Designing a minibinder against an archaeal polyprenyl synthetase

The target is a polyprenyl synthetase from Archaea.

Target sequence: MDEAELARTAAREAVADITPRGLRDVIDDLLSDASMVPGALTVLSADALTGPVDEDAVARRAAGVQLIYEGLRLTRHLVETEPWEHASPGADLPADLDVLAADVLVARGFRLLAHTEAASDAVAAVREFGRHETDRQHDRASDARTLETTVFELGVVAGATATGNDTPLDLRRYAIGLARSNSPPPLASADDLLPDTIEDVLQRVSTPRADDTAKPRSATDP

Starting binder sequence: MNKILVLFFLIQFILFAEALSKEERHEYKKELMDRYGDYVDDDLIEVIRNKLIDLGYLPEDDDDDIDEESKIFKKALKEFVEDYKKS

The two are predicted to dock like this:
């Protein structure tokens, strides 16, 4: 899907200057294997709304969303596997690069969003991930605000606001519903999870009566 | 408590300082101190400093910063360390 590859390309550009090479290789491998659903949601959301659009700015926002997701996803994996519990003291470990890669991914993703309308939602995604993972360490985990729900919502905010619009509530609900319907991870590819367009989510709000045609995918919110 | 979570979130707080208002930084810092403060020590602070140097956000020496971004990160780390040592 073109939207996913646009986001992947922009994400690779945003990390192309990372040194040393071993760190860049870890990041490049993560991006090559990424489902790209969060970044693709940003592009699809921008395409669904009317307004002045800088396509390069949308691509950079999509990269920001995707890099934050990959960094937080890697952090979640490291927390689950606890690789240092089985290592000799003082050894160089692949997990040391993974921790640094996770920090770099989130930092670079946030840099791309920091001066956009999505900045507060980007911070909120990281804060909520911390709360959720800490609760999980204490056996208080909940499915209500998973990493995927928070980042999919961030994705549509980043895309919608790139067009000069507020983010429609139905678009936020769509994102959260999509994340919940595809729990637990790993995410399937963007081609498997996402339609070619999501404009009909907004048209359902504007047109209260549905047609006899196939129903569009809709977000389910409490 | 998993040390990876603590390290990750303290680094992310420092890196977010640029985009947060003064009030937002105080609120988030309080949240992190309430959640992780008992797991922070001088060794962890030095690990954080070294990672920020390796990432290019801090100069290796504690001399003049070379740009405004480095000054912001240095100030955020100093404020966090000072609040940690008060508690």
């Amino acid at each position: 899907m073109d939207e996913a590859e646009l986001a992947r390309t922009a994400a690779r550009e945003a990390v192309a200057d990372i040194t040393p090479r071993g760190l860049r290789d870890v990041i490049d491998d993560l991006l090559s294997d990424a489902s790209m659903v969060p970044g693709a949601l940003t592009v699809l959301s921008a395409d669904a709304l009317t307004g002045p659009v800088d396509e390069d700015a949308v691509a950079r926002r999509a990269a920001g969303v995707q890099l934050i997701y990959e960094g937080l996803r890697l952090t979640r994996h490291l927390v689950e596997t606890e690789p240092w519990e089985h290592a000799s003291p003082g050894a160089d470990l692949p997990a040391d690069l993974d921790v640094l890669a996770a920090d770099v991914l989130v930092a670079r993703g946030f840099r791309l969003l920091a001066h956009t309308e999505a900045a507060s939602d980007a911070v909120a995604a990281v804060r909520e991930f911390g709360r959720h993972e800490t609760d999980r360490q204490h056996d208080r985990a909940s499915d209500a605000r998973t990493l995927e729900t928070t980042v999919f919502e961030l994705g549509v905010v980043a895309g919608a606001t790139a067009t000069g619009n507020d983010t429609p509530l139905d678009l936020r609900r769509y994102a959260i519903g999509l994340a919940r319907s595809n729990s637990p991870p790993p995410l399937a590819s963007a081609d498997d999870l996402l339609p070619d367009t999501i404009e009909d989510v907004l048209q359902r709000v504007s047109t209260p009566r549905a047609d006899d045609t196939a129903k569009p995918r809709s977000a389910t919110d409490p | 408590m998993n040390k990876i979570l603590v390290l990750f979130f303290l680094i992310q707080f420092i890196l977010f300082a640029e985009a947060l208002s003064k009030e937002e930084r105080h609120e988030y810092k309080k949240e992190l101190m309430d959640r992780y403060g008992d797991y922070v020590d001088d060794d962890l602070i030095e690990v954080i400093r070294n990672k920020l140097i390796d990432l290019g956000y801090l100069p290796e020496d504690d001399d003049d910063d070379i740009d405004e971004e480095s000054k912001i990160f240095k100030k955020a780390l100093k404020e966090f360390v000072e609040d940690y040592k008060k508690s």

All structures and binding effects described here come from computational prediction, and none was measured.

Trial 1. The binder received E27Q in helix 2 and E69R in helix 4. E27 had grazed the target's R127, while E69 had formed a salt bridge with its R111. Predicted binding was essentially unchanged, and the starting design remained the baseline. Q27 made no lasting contact, and R69 sat near the target's like-charged R108 and R111. The lost salt bridge apparently mattered little.

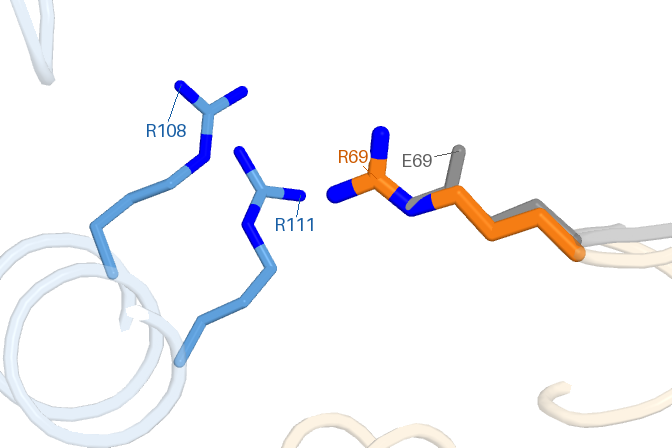
Binder E69R near target R108 and R111, with the old binder overlaid on the new pose, the old side chain gray, the new one orange and target residues blue. Here and below, any dashes link polar atoms that lie close in one sampled model; some don't hold up in repeat predictions, and the text doesn't count them.

Trial 2. F9M and A19F in helix 1 were combined with V47L in helix 3. F9 had rested on the target's V126, F129 and G130, A19 had touched F110, and V47 had no stable contact. The variant was predicted to bind far better and became the baseline. M9 kept V126 and G130, and the binder's F8 picked up F129. F19 spread across the target's F110, R111, A114 and H115, while L47 made no stable contact. The extra surface covered by the ring at 19 is a plausible cause, though no substitution was tested alone.

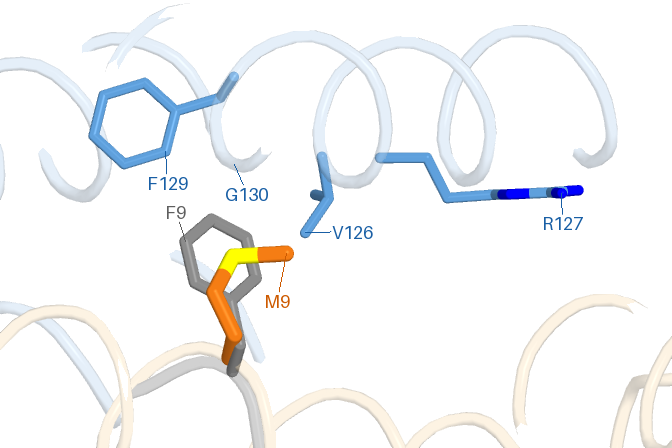
Binder F9M with target V126, R127, F129 and G130.

Trial 3. Y28W changed a helix 2 residue that lay on the target's V123 and R127, and K51T removed a helix 3 salt bridge to its D103. The pair was computed to be favorable and was carried forward. W28 added the target's V126 to its contacts, whereas T51 only brushed L100 and D103. The larger ring may have covered the valines more fully, but either substitution could have contributed.

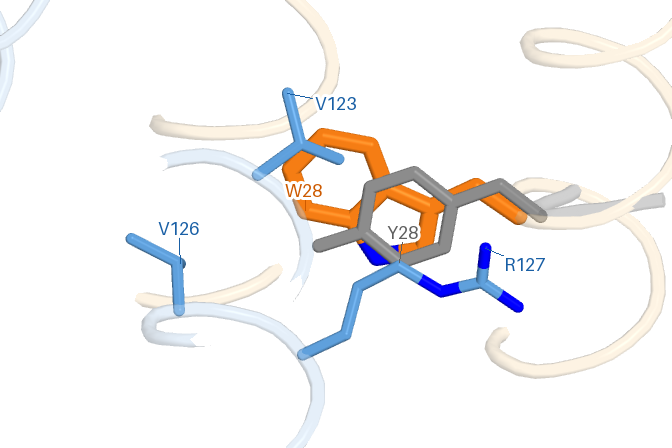
Binder Y28W with target V123, V126 and R127.

Trial 4. The substitutions were L5I and F16L in helix 1 and L55N in helix 3. On the target, L5 had contacted V79 and E133, F16 had covered V106, F110, V123 and V126, and L55 had met L100 and D103. This design scored below the baseline. I5 traded V79 for F129, L16 reached only A107 and F110, and N55 lay against P20 and L100. Poorer nonpolar packing, spread over several sites, may explain the drop.

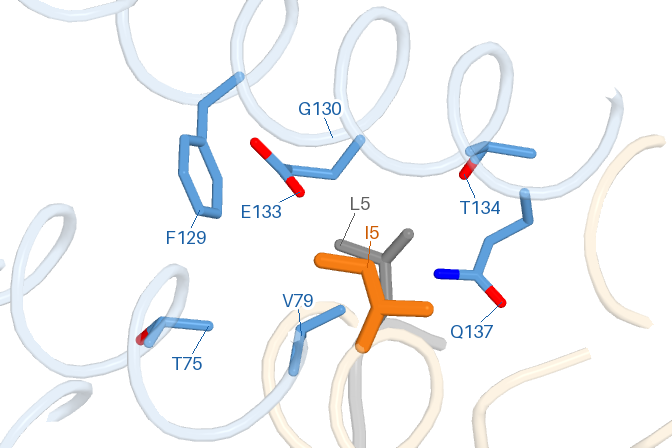
Binder L5I with nearby target residues, including V79, F129 and E133.

Trial 5. E31Y in helix 2 came with T51A and L55S in helix 3. E31 had formed a salt bridge with the target's R127, L55 had packed against L100 and D103, and T51 had skimmed the same pair. The result was expected to be a much weaker binder. Y31 only grazed R127, G130 and R131, and neither A51 nor S55 held a contact. Losing a charge pair and the helix 3 packing together was probably costly.

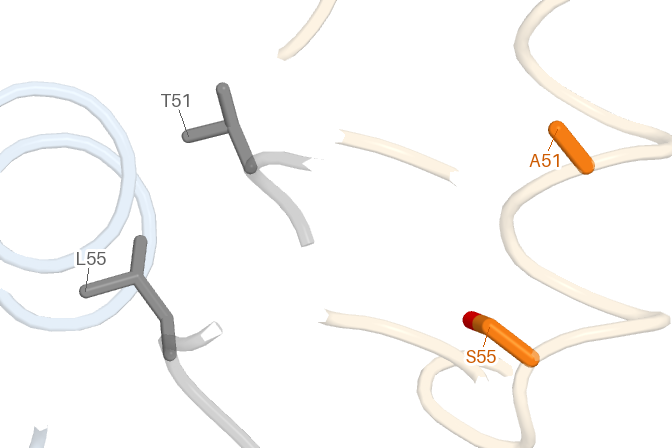
Binder L55S and T51A, with the old binder overlaid on the new pose and no target residue close enough to draw.

Trial 6. M9H in helix 1 replaced a contact with the target's V126 and G130, and W28E in helix 2 replaced the ring on V123, V126 and R127. The combination was predicted to be very harmful. H9 hardly touched the target. E28 formed a salt bridge with R127, but the binder's E31 lost its own. The new charge pair likely could not repay the loss of nonpolar cover around the target's V126.

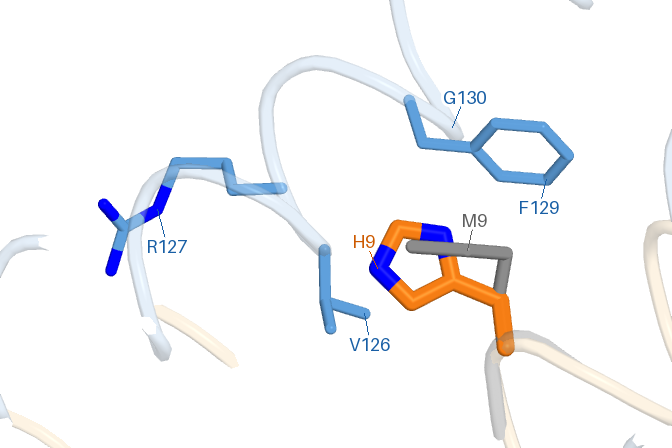
Binder M9H with target V126, R127, F129 and G130.

Trial 7. This trial paired N2E, in the N-terminal loop, with E18K in helix 1. N2 had packed on the target's V79 and hydrogen-bonded to its backbone, and E18 had lightly touched R111. The substitutions were predicted to be harmless, without improving on the baseline. E2 still touched V79 and kept a main-chain hydrogen bond to Q137, despite lying near the target's acidic E82. K18 made no lasting contact. Both positions seemed tolerant.

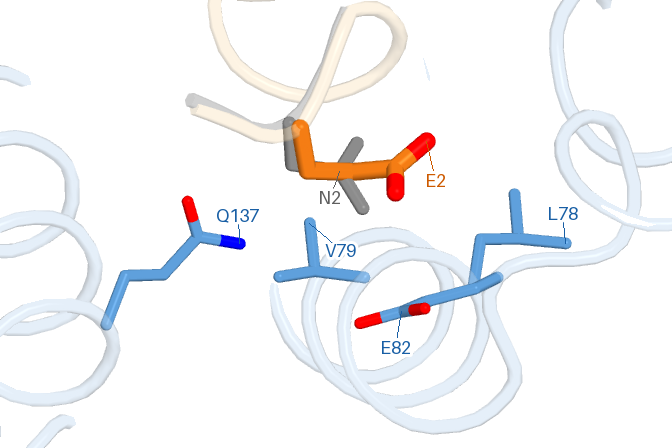
Binder N2E with target L78, V79, E82 and Q137.

Trial 8. L5V and Q12L in helix 1 were joined by E24N in helix 2. L5 had contacted the target's V79 and E133, and E24 had brushed S120. Q12 had hydrogen-bonded to the backbone of the target's D103 and rested on V106 and V126. The variant scored far below the baseline. V5 retained only V79, L12 only V106, and N24 nothing. Leucine's side chain cannot donate a hydrogen bond and valine has a short reach, so both may have loosened helix 1.

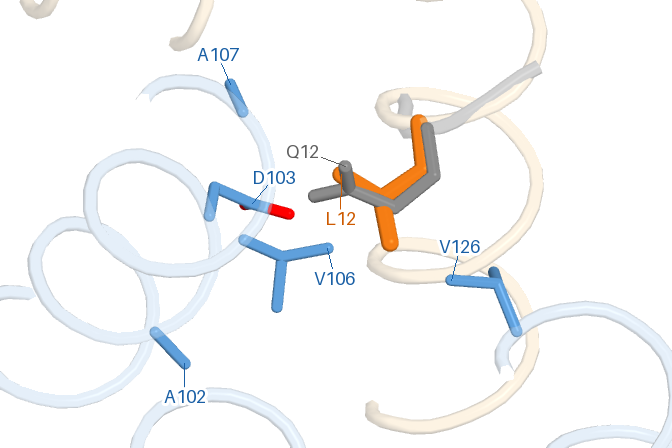
Binder Q12L with target A102, D103, V106, A107 and V126.

Trial 9. Helix 1 took L15I and E18Q, and helix 3 took L55F. L15 had sat on the target's A107, E18 had grazed R111, and L55 had met L100 and D103. The design was predicted to bind worse. I15 kept A107, Q18 lost contact, and F55 added V104 to the leucine's partners. These contacts do not explain the decline, although isoleucine's branching suits a helix less well than leucine's.

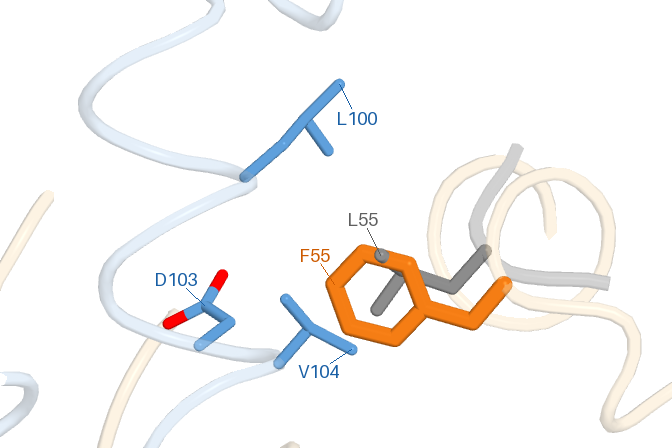
Binder L55F with target L100, D103 and V104.

Trial 10. L15F enlarged the helix 1 residue on the target's A107, and E31R reversed the helix 2 charge paired with its R127. Together they were computed to be strongly unfavorable. F15 found no new partner, and R31 placed a positive charge beside R127. Repulsion in place of a salt bridge is a likely reason, consistent with the loss of that bridge in trial 5, but the ring at 15 may share the blame.

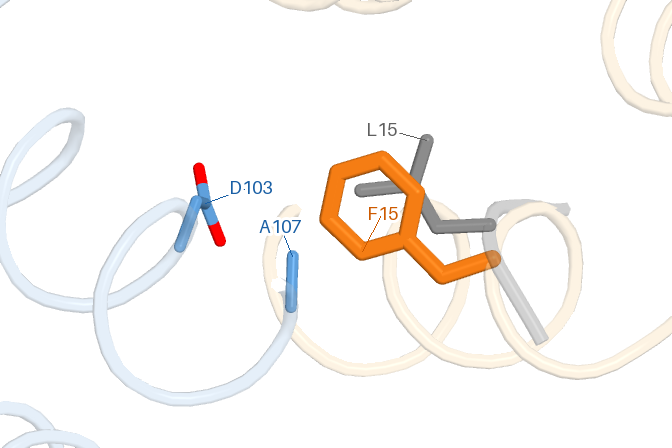
Binder L15F with target D103 and A107.

Trial 11. E24D and R35V in helix 2 accompanied E69F in helix 4. R35 had leaned on the target's R131 and T134, while E24 and E69 had only brushed S120 and R111, respectively. The design scored level with the baseline, which was kept. V35 retained T134, D24 had no stable contact, and F69 skimmed R111. The original side chains apparently contributed little.

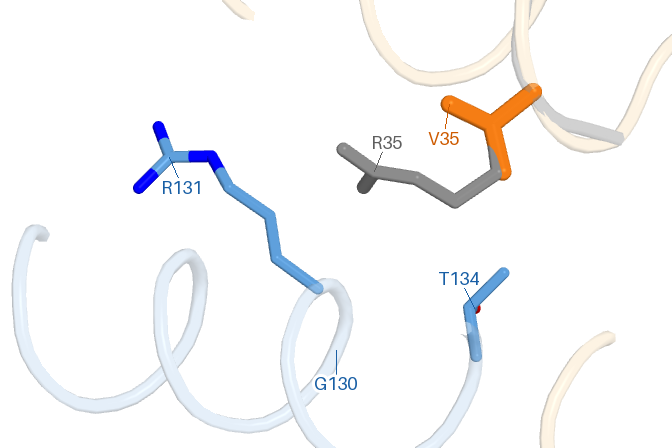
Binder R35V with target G130, R131 and T134.

Trial 12. K3A and L15M in helix 1 were tried with W28R in helix 2. On the target, K3 had touched W84, L15 had touched A107, and W28 had covered V123, V126 and R127. A weaker binder was expected from this combination. A3 lost its contact and M15 kept A107. R28 left the valines and lay against the like-charged R127, which probably made it a poor replacement for the ring.

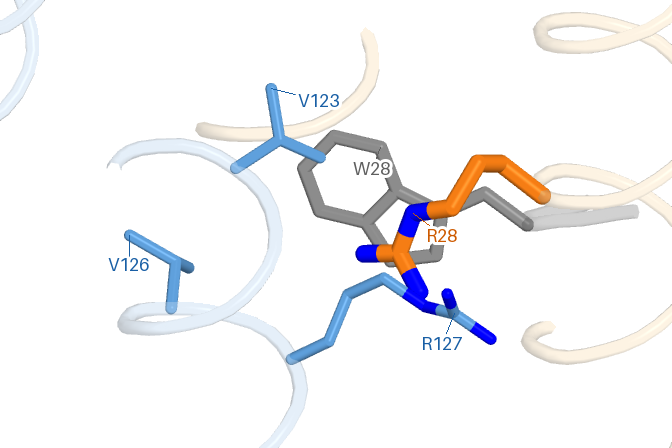
Binder W28R with target V123, V126 and R127.

Trial 13. The substitutions were I4M, W28D and L55N, in helices 1, 2 and 3. I4 had nestled among the target's L78, P83, W84 and V99, W28 had covered V123, V126 and R127, and L55 had met L100 and D103. Binding was predicted to be far worse. M4 exchanged V99 for A95, N55 touched P20 and L100, and D28 formed a salt bridge with R127. As in trial 6, an acid at 28 seemed unable to make up for lost packing, though N55 had also appeared in a weaker design.

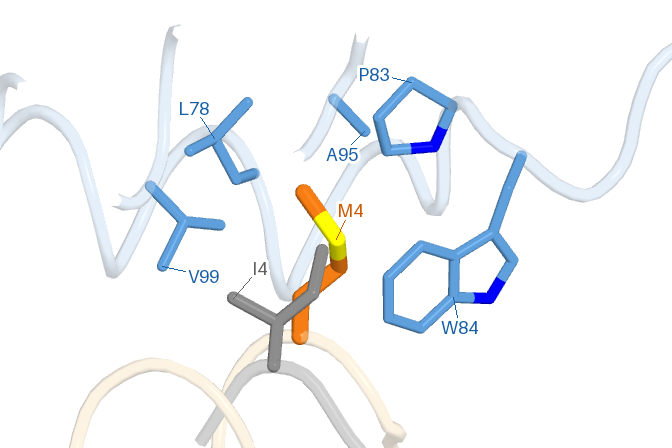
Binder I4M with target L78, P83, W84, A95 and V99.

Trial 14. N2S in the N-terminal loop came with E18L in helix 1 and N50Q in helix 3. N2 had hydrogen bonds to the target's V79 and Q137, E18 had grazed R111, and N50 had no stable contact. This variant scored above the baseline and replaced it. S2 lost the bond to V79 but kept its packing there and its main-chain bond to Q137. L18 still only grazed R111, and Q50 stayed off the target. The contacts offer no explanation, but leucine and glutamine may have suited the helices better.

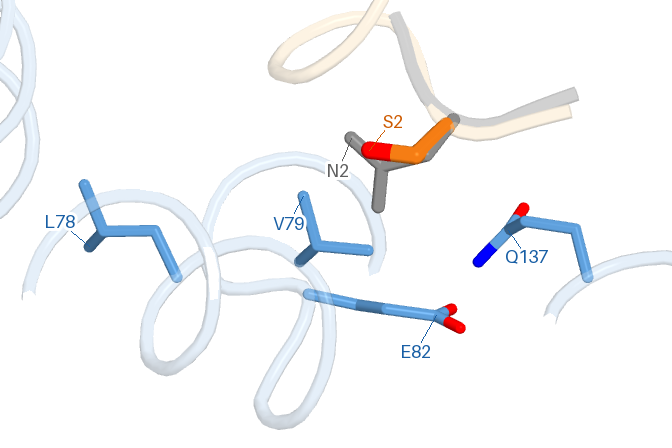
Binder N2S with target L78, V79, E82 and Q137.

Trial 15. K3W in helix 1 was combined with W28Q and R35Y in helix 2. K3 had touched the target's W84, W28 had covered V123, V126 and R127, and R35 had leaned on R131 and T134. The set was computed to be unfavorable. W3 reached P89 and L93 as well as W84, and Y35 kept the arginine's partners, but Q28 held no contact. The binder's I4, L5 and L7 also lost some packing. These losses probably outweighed the new reach at position 3.

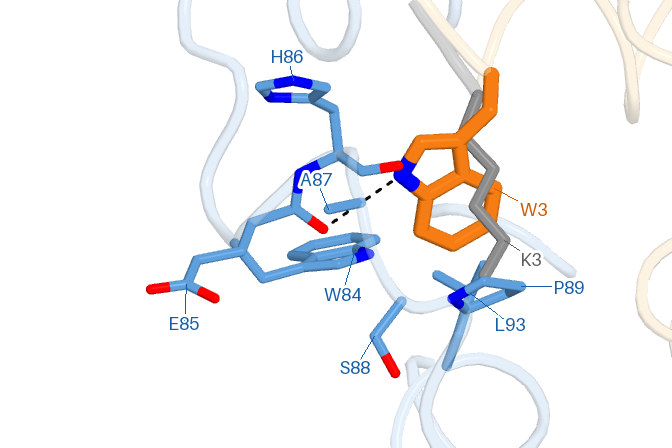
Binder K3W with nearby target residues, including W84, P89 and L93.

Trial 16. F16R replaced the helix 1 ring on the target's V106, F110, V123 and V126, and T51V changed a helix 3 residue that skimmed L100 and D103. The design was predicted to bind about as well as the baseline and was not adopted. R16 retained only F110, V51 packed against L100, and the binder's Q12 gained a hydrogen bond to D103. Either the gains offset the loss, or F16 mattered less than its contacts suggested.

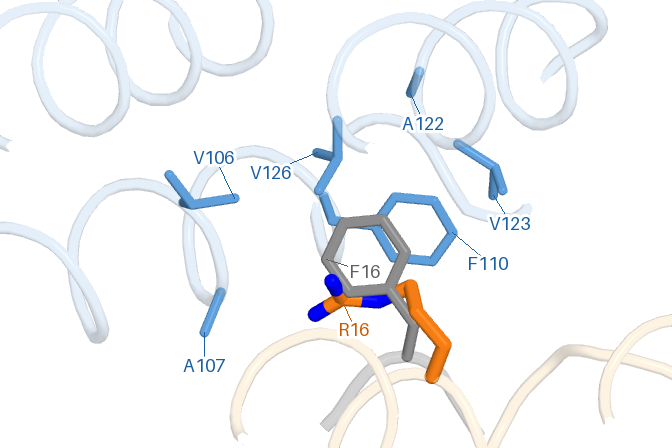
Binder F16R with target V106, A107, F110, A122, V123 and V126.

Trial 17. Q12E, R35L and L47E fell in helices 1, 2 and 3. Q12 had bonded to the backbone of the target's D103 and touched V106 and V126. R35 had leaned on R131 and T134, and L47 by then rested on W84. The net effect was computed to be neutral, so the baseline stood. E12 packed against V106 and D103 despite sharing the aspartate's charge, while L35 and E47 kept only glancing contacts. This tolerance suggests that the lost hydrogen bond alone did not explain trial 8.

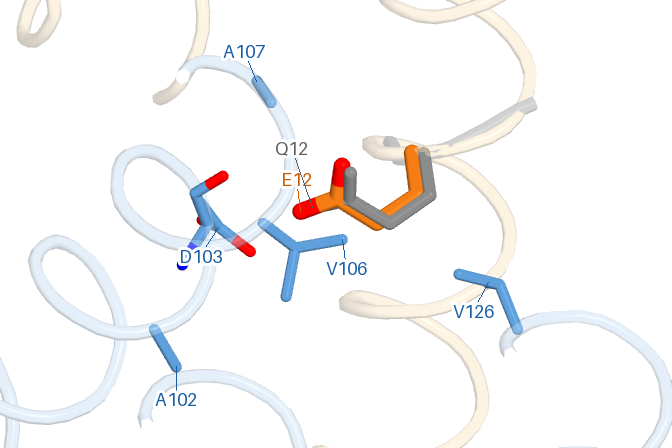
Binder Q12E with target A102, D103, V106, A107 and V126.

Trial 18. I11V and F16M in helix 1 went with W28F in helix 2. On the target, I11 had touched D103, F16 had covered V106, F110, V123 and V126, and W28 had covered V123, V126 and R127. Predicted binding stayed about the same, and the baseline was retained. V11 kept D103, M16 kept F110 and V126, and F28 kept only R127. Since F28 also left the valines, an aromatic face against R127 may be what the polar replacements lacked.

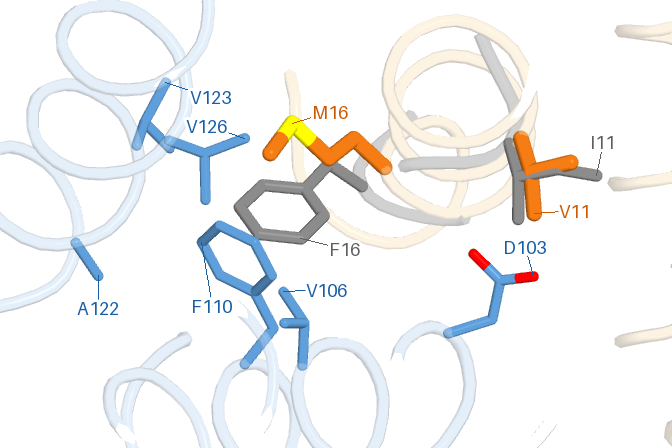
Binder F16M and I11V with target D103, V106, F110, A122, V123 and V126.

The best design came from trial 14 and carried N2S, F9M, E18L, A19F, Y28W, V47L, N50Q and K51T. It was predicted to bind far better than the starting design, with a confidently modelled interface.

Final binder sequence: MSKILVLFMLIQFILFALFLSKEERHEWKKELMDRYGDYVDDDLIELIRQTLIDLGYLPEDDDDDIDEESKIFKKALKEFVEDYKKS

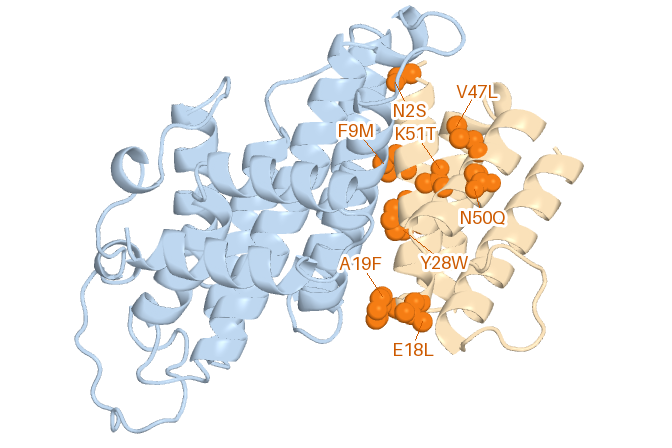
The final complex, with the target pale blue, the binder pale orange and the side chains that differ from the start as orange spheres.

The predictions favor a largely nonpolar binder helix 1 laid along the target's helices. Binder I4 and L7 met the target's W84, L5 met V79, M9 met V126 and G130, and L15 met A107. Binder F8, which was never varied, sat among the target's L72, T75, V106 and F129. An aromatic residue at binder position 19, over the target's F110 to H115, was part of the largest predicted gain. In helix 2, the predictions favor an aromatic ring at 28 and glutamate at 31, both against the target's R127. In helix 3, they favor leucine at 55, near the target's L100.

The predictions argue against a charged or amide side chain at binder position 28, even one that gains a salt bridge, and against giving up the acid at 31. Every design that replaced L5, L15 or L55 was also predicted to bind worse, as were those with histidine at 9 or leucine at 12. Binder positions 2, 16, 18, 35 and 69 were more forgiving. Because substitutions always came in groups, each of these preferences remains an inference.